Side-chain changes at the interface between a nanobody and an acyl carrier protein

The starting design is a nanobody that rests its three binding loops (CDRs) and part of its framework against a mostly helical face of an acyl carrier protein from Enterobacteriaceae. All structures and binding changes described here are computed by a model, not measured.

Target sequence: MLDTTEQRIYELIKPWCGRSWLTRRAPELTGETSLNITLKMDPEDTAELLVTLFSEFGLNPDDVDLSVYYPRRRGQEIPLTIDMLVSSVRSGKWLYK

Starting design: DVQLVESGGGLVQAGGSLRLSCAASGFRVSDYYMYWGRQAPGKGREWVSGISRRRGITAYASSVKGRFTISRDNAKNTLYLQMNNLKPEDTALYYCARESLIDGRILRYWGQGTQVTVSS

The two are predicted to dock like this:
């Protein structure tokens, strides 16, 4: 069962999810879901979500270097996962690059 | 040449309503993530509400959800915050912001703000 922090994080992410036209349902989100790879959010949309989410939980979005998750060369992406967001919110600071 | 000018603040009784405006120049509000923040005396800045550039996705801080509504009018290049059922704890300097992403880094522009004071 998700705690209130995790529930709020998923609530903020859900509007960015597309619906599968085959099932007519939003994709199932888990902690392993990544914004950049699974959800295929472009870097500007990811930046918008990070400002929203980090501001809610008192984190500084300036701490995130999005070029790590959206590199110029394809195939070098590090997944930006929901678990990374949850862990960072619980710690009170961005824990990653 | 980027400018954000907030207006519509003032003194209002608890339970009342105000509509804030943010007139933008030097860019189109539809091309950027736009949001409202506020700063109460002696406190840090608090994000209040945002609206996405592409899909019009809105989000609200838990403290204002259900009471505040963000919107934009692209023809007037203006962002709005409709504030209903105002409480004394909503007293703050309210300002709008534009977000940009440059070389992987988030950059933000802020207006100077408009004061909202909610009396009991």
């Amino acid at each position: 069962m998700l705690d209130t922090t995790e529930q709020r994080i998923y609530e903020l992410i859900k509007p960015w999810c597309g619906r599968s036209w085959l099932t007519r349902r939003a994709p199932e989100l888990t902690g392993e879901t990544s914004l950049n790879i699974t959800l295929k959010m472009d870097p500007e949309d990811t930046a918008e979500l990070l400002v929203t989410l980090f501001s809610e939980f008192g984190l500084n979005p300036d701490d995130v270097d999005l070029s790590v998750y959206y590199p110029r060369r394809r195939g070098q992406e590090i997944p930006l996962t929901i678990d990374m967001l949850v862990s960072s919110v619980r710690s009170g600071k961005w824990l990653y690059k | 040449d980027v400018q954000l000018v907030e207006s519509g603040g003032g003194l209002v009784q608890a339970g009342g309503s105000l509509r804030l405006s943010c007139a933008a120049s030097g860019f189109r509000v539809s091309d950027y993530y736009m949001y409202w923040g506020r700063q109460a005396p002696g406190k840090g800045r608090e994000w209040v509400s945002g609206i996405s550039r592409r899909r019009g996705i809105t989000a609200y801080a838990s403290s204002v959800k259900g009471r505040f509504t963000i919107s934009r009018d692209n023809a007037k290049n203006t962002l709005y915050l409709q504030m209903n059922n105002l409480k004394p704890e909503d007293t703050a300097l309210y300002y709008c912001a534009r977000e940009s992403l440059i070389d992987g880094r988030i950059l933000r522009y802020w207006g100077q703000g408009t004061q909202v004071t909610v009396s009991s």

Numbering is sequential along each chain. The binder's Tyr33, in CDR1, lies against target Glu48 and Val51. In CDR2, Arg53 and Arg54 face an acidic patch formed by target Asp42, Glu44, Asp45 and Glu48, while binder Ile57 rests on target Pro15 and Trp16. CDR3 covers a largely nonpolar surface around target Ala47, Pro61 and Leu66. Each trial mutates the incumbent, the best design so far.

In trial 1, Glu99Tyr leaves predicted binding essentially unchanged. The glutamate touches target Ala47 and Val51, whereas the tyrosine lies against Ala47 and Glu48 and hydrogen-bonds to the target backbone. Binder Arg105 and Ile106 lose contacts, which may offset these additions. The starting design stays.

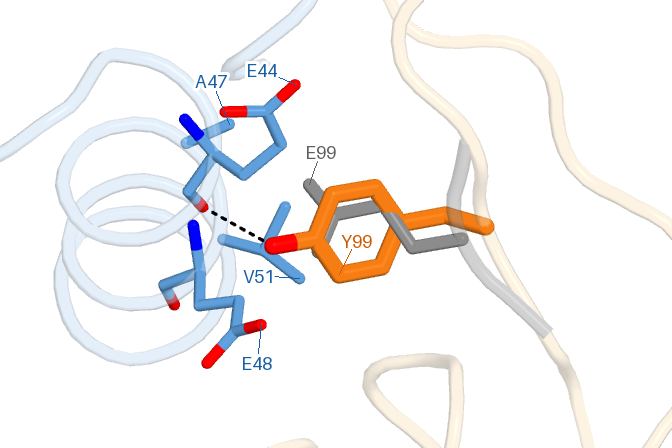
Glu99Tyr beside target Glu44, Ala47, Glu48 and Val51, with the old side chain gray, the new one orange and target residues blue. Only one of the repeated predictions is pictured each time, with dashes for its possible hydrogen bonds; the description keeps to bonds found in a majority of the models.

Trial 2, Tyr35Trp, ranks about level with the incumbent and is not kept. Although larger, the tryptophan only grazes target Val51, on which the tyrosine rests. A salt bridge appears between binder Asp103 and target Arg72, but binder Arg105 loses its hydrogen bonds to the target backbone.

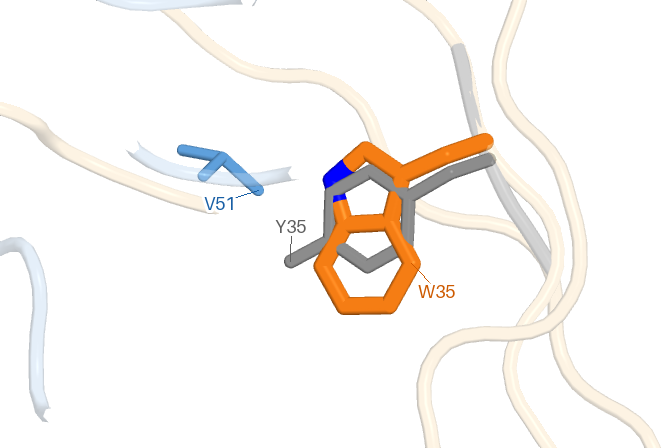
Tyr35Trp beside target Val51.

Trial 3 introduces Tyr32His/Arg53Ser, and predicted affinity is higher. Serine gives up the arginine's salt bridges across the acidic patch but hydrogen-bonds to target Glu48, and binder Arg55 now pairs with target Asp45. His32 brushes target Glu48, where the tyrosine had no lasting contact. A small polar residue may let CDR2 settle better, though neither mutation can be credited alone. Both are carried forward.

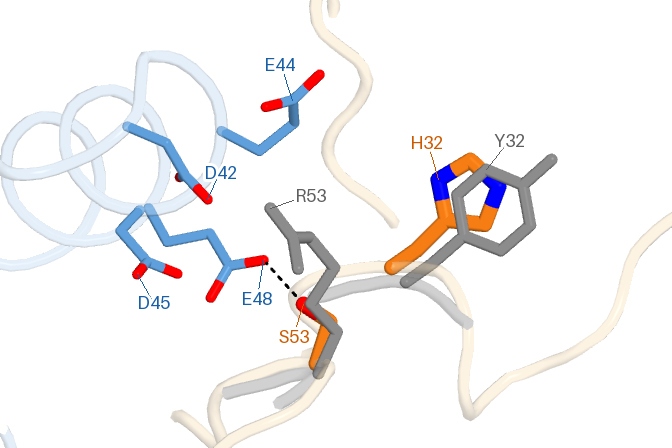
Tyr32His/Arg53Ser with target Asp42, Glu44, Asp45 and Glu48.

With Ile57Asn/Ile106Leu, trial 4 comes out far behind in the prediction. Asparagine scarcely reaches target Pro15 and Trp16. Binder Ile106 fits among target Ala47, Leu50, Val51, Pro61 and Leu66, of which leucine retains only Pro61, suggesting that branching matters as well as hydrophobicity. Either loss could explain the drop.

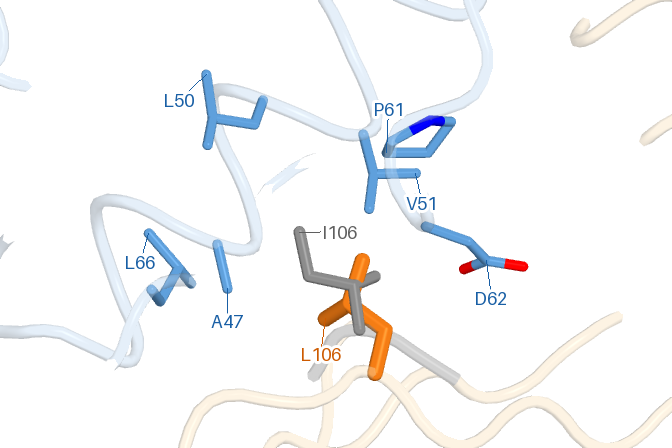
Ile106Leu among target Ala47, Leu50, Val51, Pro61 and Leu66.

Tyr33Thr, in trial 5, reduces predicted binding. The tyrosine spans target Glu48 and Val51 and hydrogen-bonds to Thr52. Threonine engages only Glu48, and its hydrogen bond there apparently cannot replace the reach of the ring.

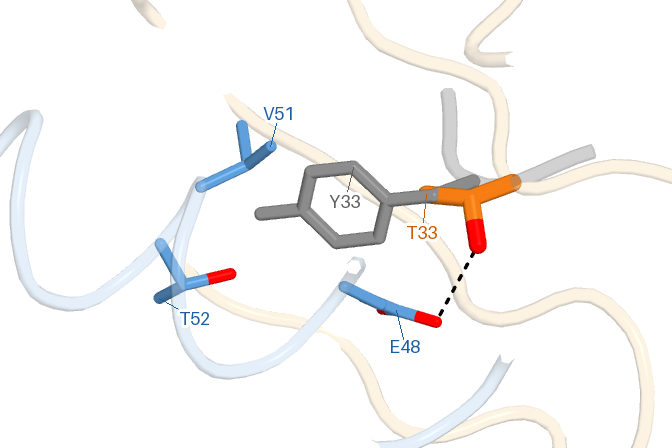
Tyr33Thr with target Glu48, Val51 and Thr52.

Trial 6 tests Ser53Tyr/Arg105Asn, for which predicted affinity is much lower. The bulky tyrosine loses the serine's hydrogen bonds to target Glu48 and only skims the surface. The asparagine keeps neither the arginine's hydrogen bond to the backbone of target Asp62 nor its contact with Asp65. The two effects cannot be separated.

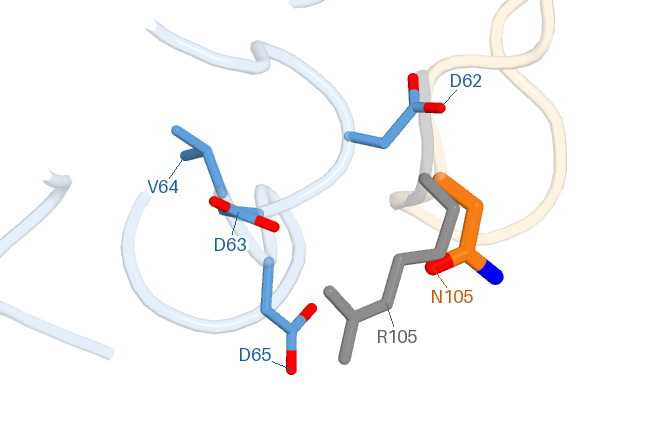
Arg105Asn near target Asp62, Asp63, Val64 and Asp65.

In trial 7, Arg108Leu improves predicted binding. The arginine forms a salt bridge with target Asp62, hydrogen-bonds to Asn60 and touches Pro61. Leucine drops the polar contacts, keeps Pro61 and adds Val51, while binder Tyr33 settles against target Thr52. Exposed salt bridges compete with water, so covering more nonpolar surface may be worth more here. This variant becomes the incumbent.

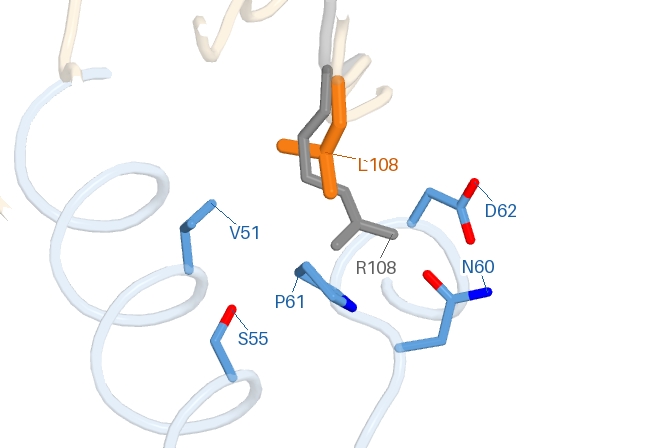
Arg108Leu with target Val51, Asn60, Pro61 and Asp62.

Trial 8, Tyr33His, ranks far lower than the new incumbent. Histidine touches and hydrogen-bonds to target Glu48 but loses the tyrosine's contacts with Val51 and Thr52. Aromatic character alone seems insufficient when the ring is smaller and more polar.

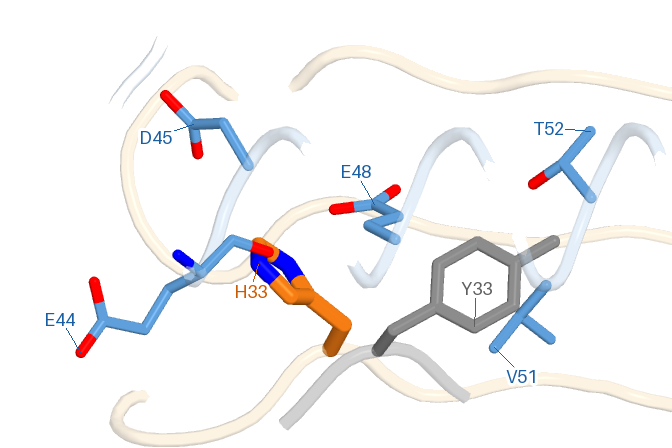
Tyr33His beside target Glu48, Val51 and Thr52.

Trial 9 makes the mutation Ile57Ser, and predicted affinity is lower. Isoleucine covers the rings of target Pro15 and Trp16, whereas serine finds no stable partner. Binder Ser52 also leaves Trp16 and bonds to target Glu48. This patch appears to need a nonpolar side chain of some size.

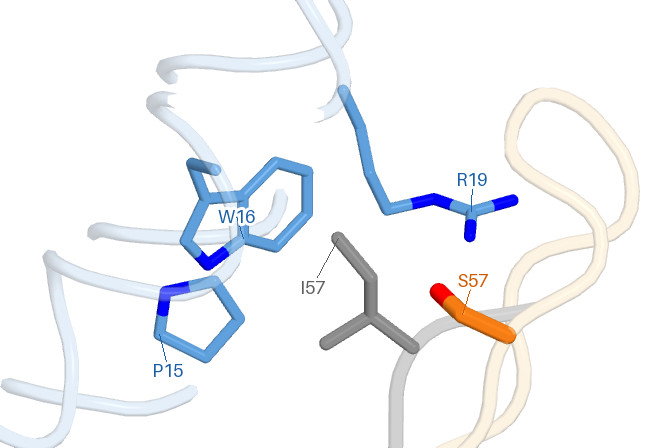
Ile57Ser near target Pro15, Trp16 and Arg19.

Leu101Arg/Leu108Ala sharply reduces predicted binding in trial 10. Arg101 gains a salt bridge with target Glu44 but loses the leucine's contacts with Pro43 and Leu66. Binder Ala108 no longer reaches target Val51 or Pro61. Both mutations remove nonpolar contact, probably more than the new charge pair can repay.

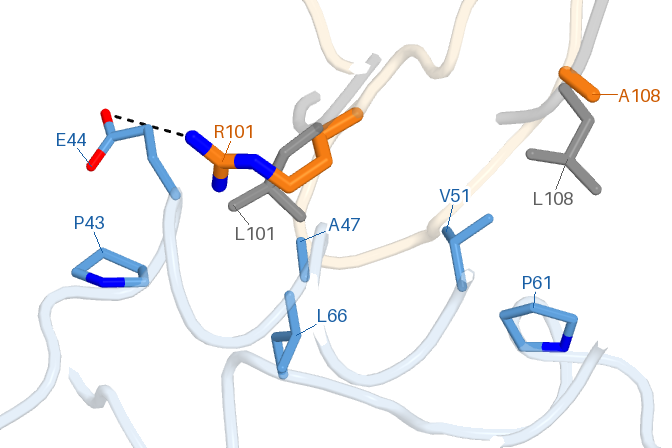
Leu101Arg/Leu108Ala with target Pro43, Glu44, Val51, Pro61 and Leu66.

Trial 11 combines Tyr33Asn/Glu99Arg and comes out far behind in the prediction. Arg99 removes a negative charge from beside target Glu48 and pairs with Glu44, which looks favorable. Binder Asn33, however, loses target Val51 and Thr52. The earlier threonine and histidine variants make position 33 the likelier cause, though this trial does not isolate it.

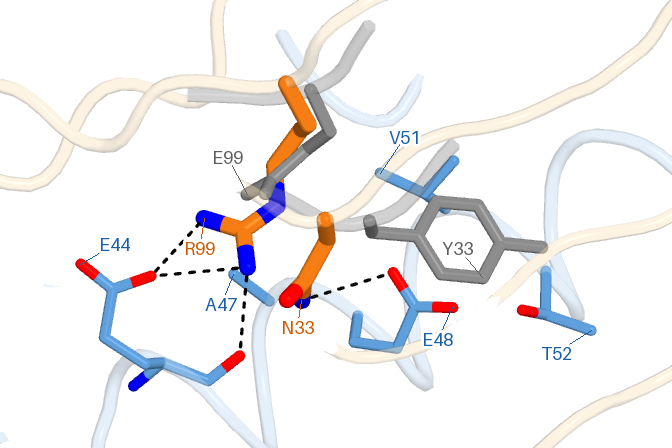
Tyr33Asn/Glu99Arg with target Glu44, Ala47, Glu48, Val51 and Thr52.

For Ile106Ala, in trial 12, predicted affinity is much lower. The incumbent's isoleucine sits among target Ala47, Leu50, Pro61 and Leu66. The model cannot place the variant reliably, so its contacts are unknown, but a methyl group would plausibly leave this hydrophobic site underfilled.

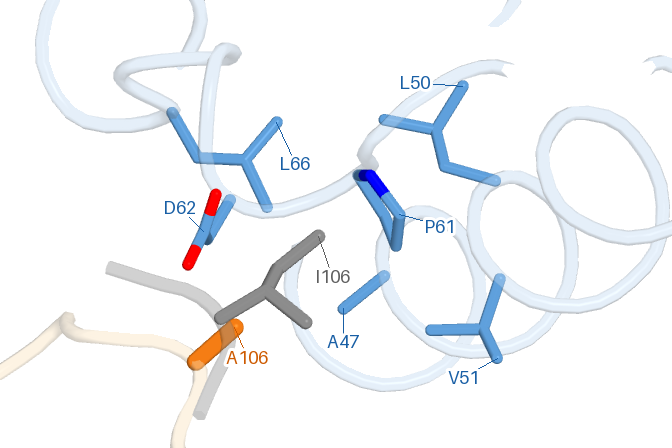
Ile106Ala laid onto the incumbent's pose, with target Ala47, Leu50, Pro61 and Leu66.

Trial 13, Ser53Arg/Leu101Arg, ranks far lower. Arg53 regains salt bridges with target Asp42, Asp45 and Glu48. Binder Arg101 pairs with target Glu44 while still touching Pro43, Ala47 and Leu66. Binder Tyr33 and Arg55 lose some packing, but the contacts do not readily explain so large a drop.

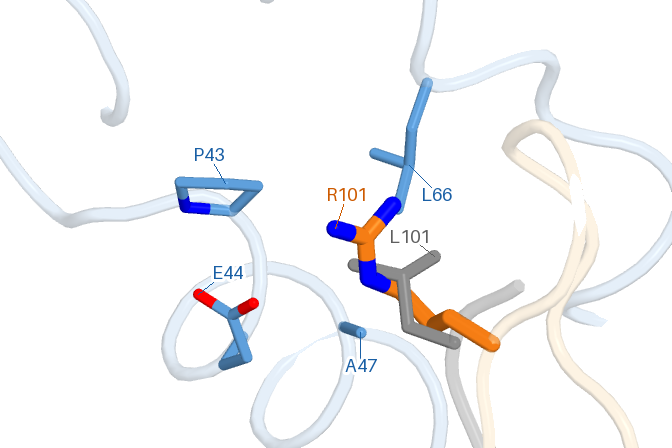
Leu101Arg beside target Pro43, Glu44, Ala47 and Leu66.

In trial 14, Tyr33Glu greatly reduces predicted binding. No dependable arrangement of the complex emerges. The mutation removes the ring that covers target Val51 and Thr52, and may add repulsion by placing a negative charge near target Glu48.

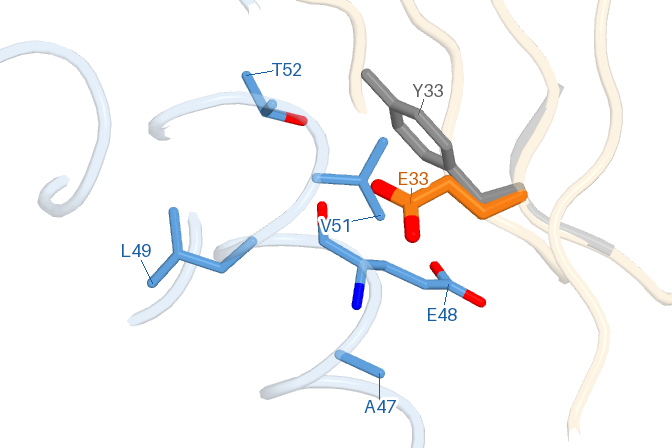
Tyr33Glu superimposed on the incumbent's pose, with target Glu48, Val51 and Thr52.

Arg54Tyr puts trial 15 behind in the prediction. The arginine forms salt bridges with target Asp42 and Asp45, while tyrosine only brushes Asp45, and binder Arg55 loses its packing against target Trp16. Positive charge seems useful at this spot on the acidic patch.

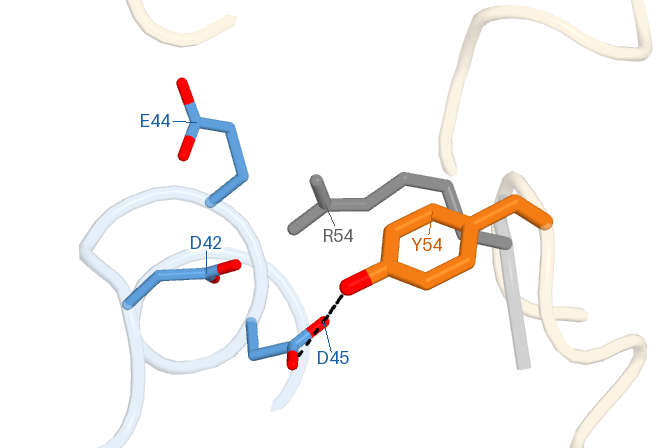
Arg54Tyr facing target Asp42, Glu44 and Asp45.

Trial 16 tests Glu99Ala, and predicted binding is about the same. Alanine still touches target Val51 and removes the like-charge pairing with Glu48. Binder Ile106 gains contact with Val51 as binder Leu108 loses it. The glutamate appears to contribute little on balance, and the incumbent stays.

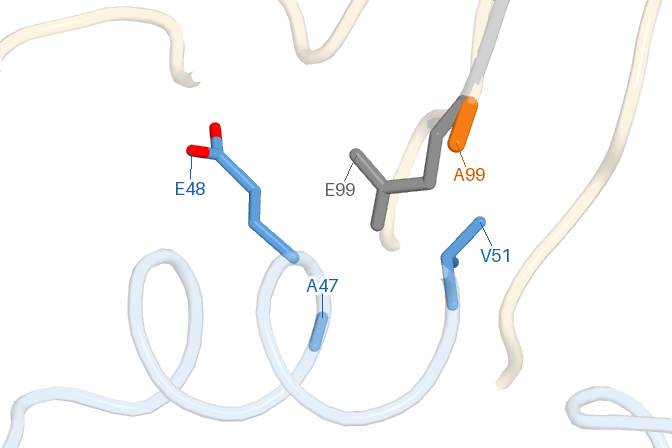
Glu99Ala with target Ala47, Glu48 and Val51.

The best design overall comes from trial 7 and carries Tyr32His/Arg53Ser/Arg108Leu. Its interface is confidently modelled, and its predicted affinity is much higher than that of the starting design.

Final design: DVQLVESGGGLVQAGGSLRLSCAASGFRVSDHYMYWGRQAPGKGREWVSGISSRRGITAYASSVKGRFTISRDNAKNTLYLQMNNLKPEDTALYYCARESLIDGRILLYWGQGTQVTVSS

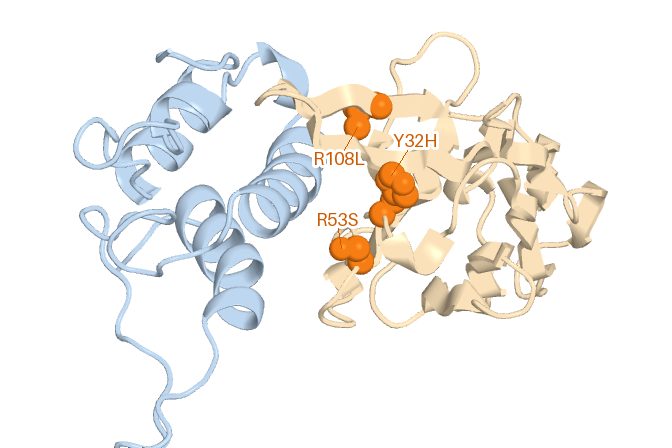
The final complex, with the target pale blue, the binder pale orange and the side chains of Tyr32His/Arg53Ser/Arg108Leu as orange spheres.

The predictions favor a binder that covers this target's nonpolar surfaces with well-fitted side chains. Binder position 33 needs the reach of tyrosine to span target Glu48, Val51 and Thr52, and position 106 favors isoleucine among target Ala47, Leu50, Pro61 and Leu66. Leucine suits position 108, over target Val51 and Pro61, and isoleucine suits position 57, over target Pro15 and Trp16. Binder Leu101 also seems worth keeping, although it is only changed alongside other mutations.

At the acidic patch, the predictions favor arginine at binder position 54 and, on evidence from paired mutations, a small hydrogen-bonding residue at 53. Position 99 tolerates alanine or tyrosine, and position 35 tryptophan, without predicted gain. The changes to avoid are shortening the packing residues, making them polar, and adding arginines simply because the target is acidic, since extra salt bridges do not reliably raise predicted affinity.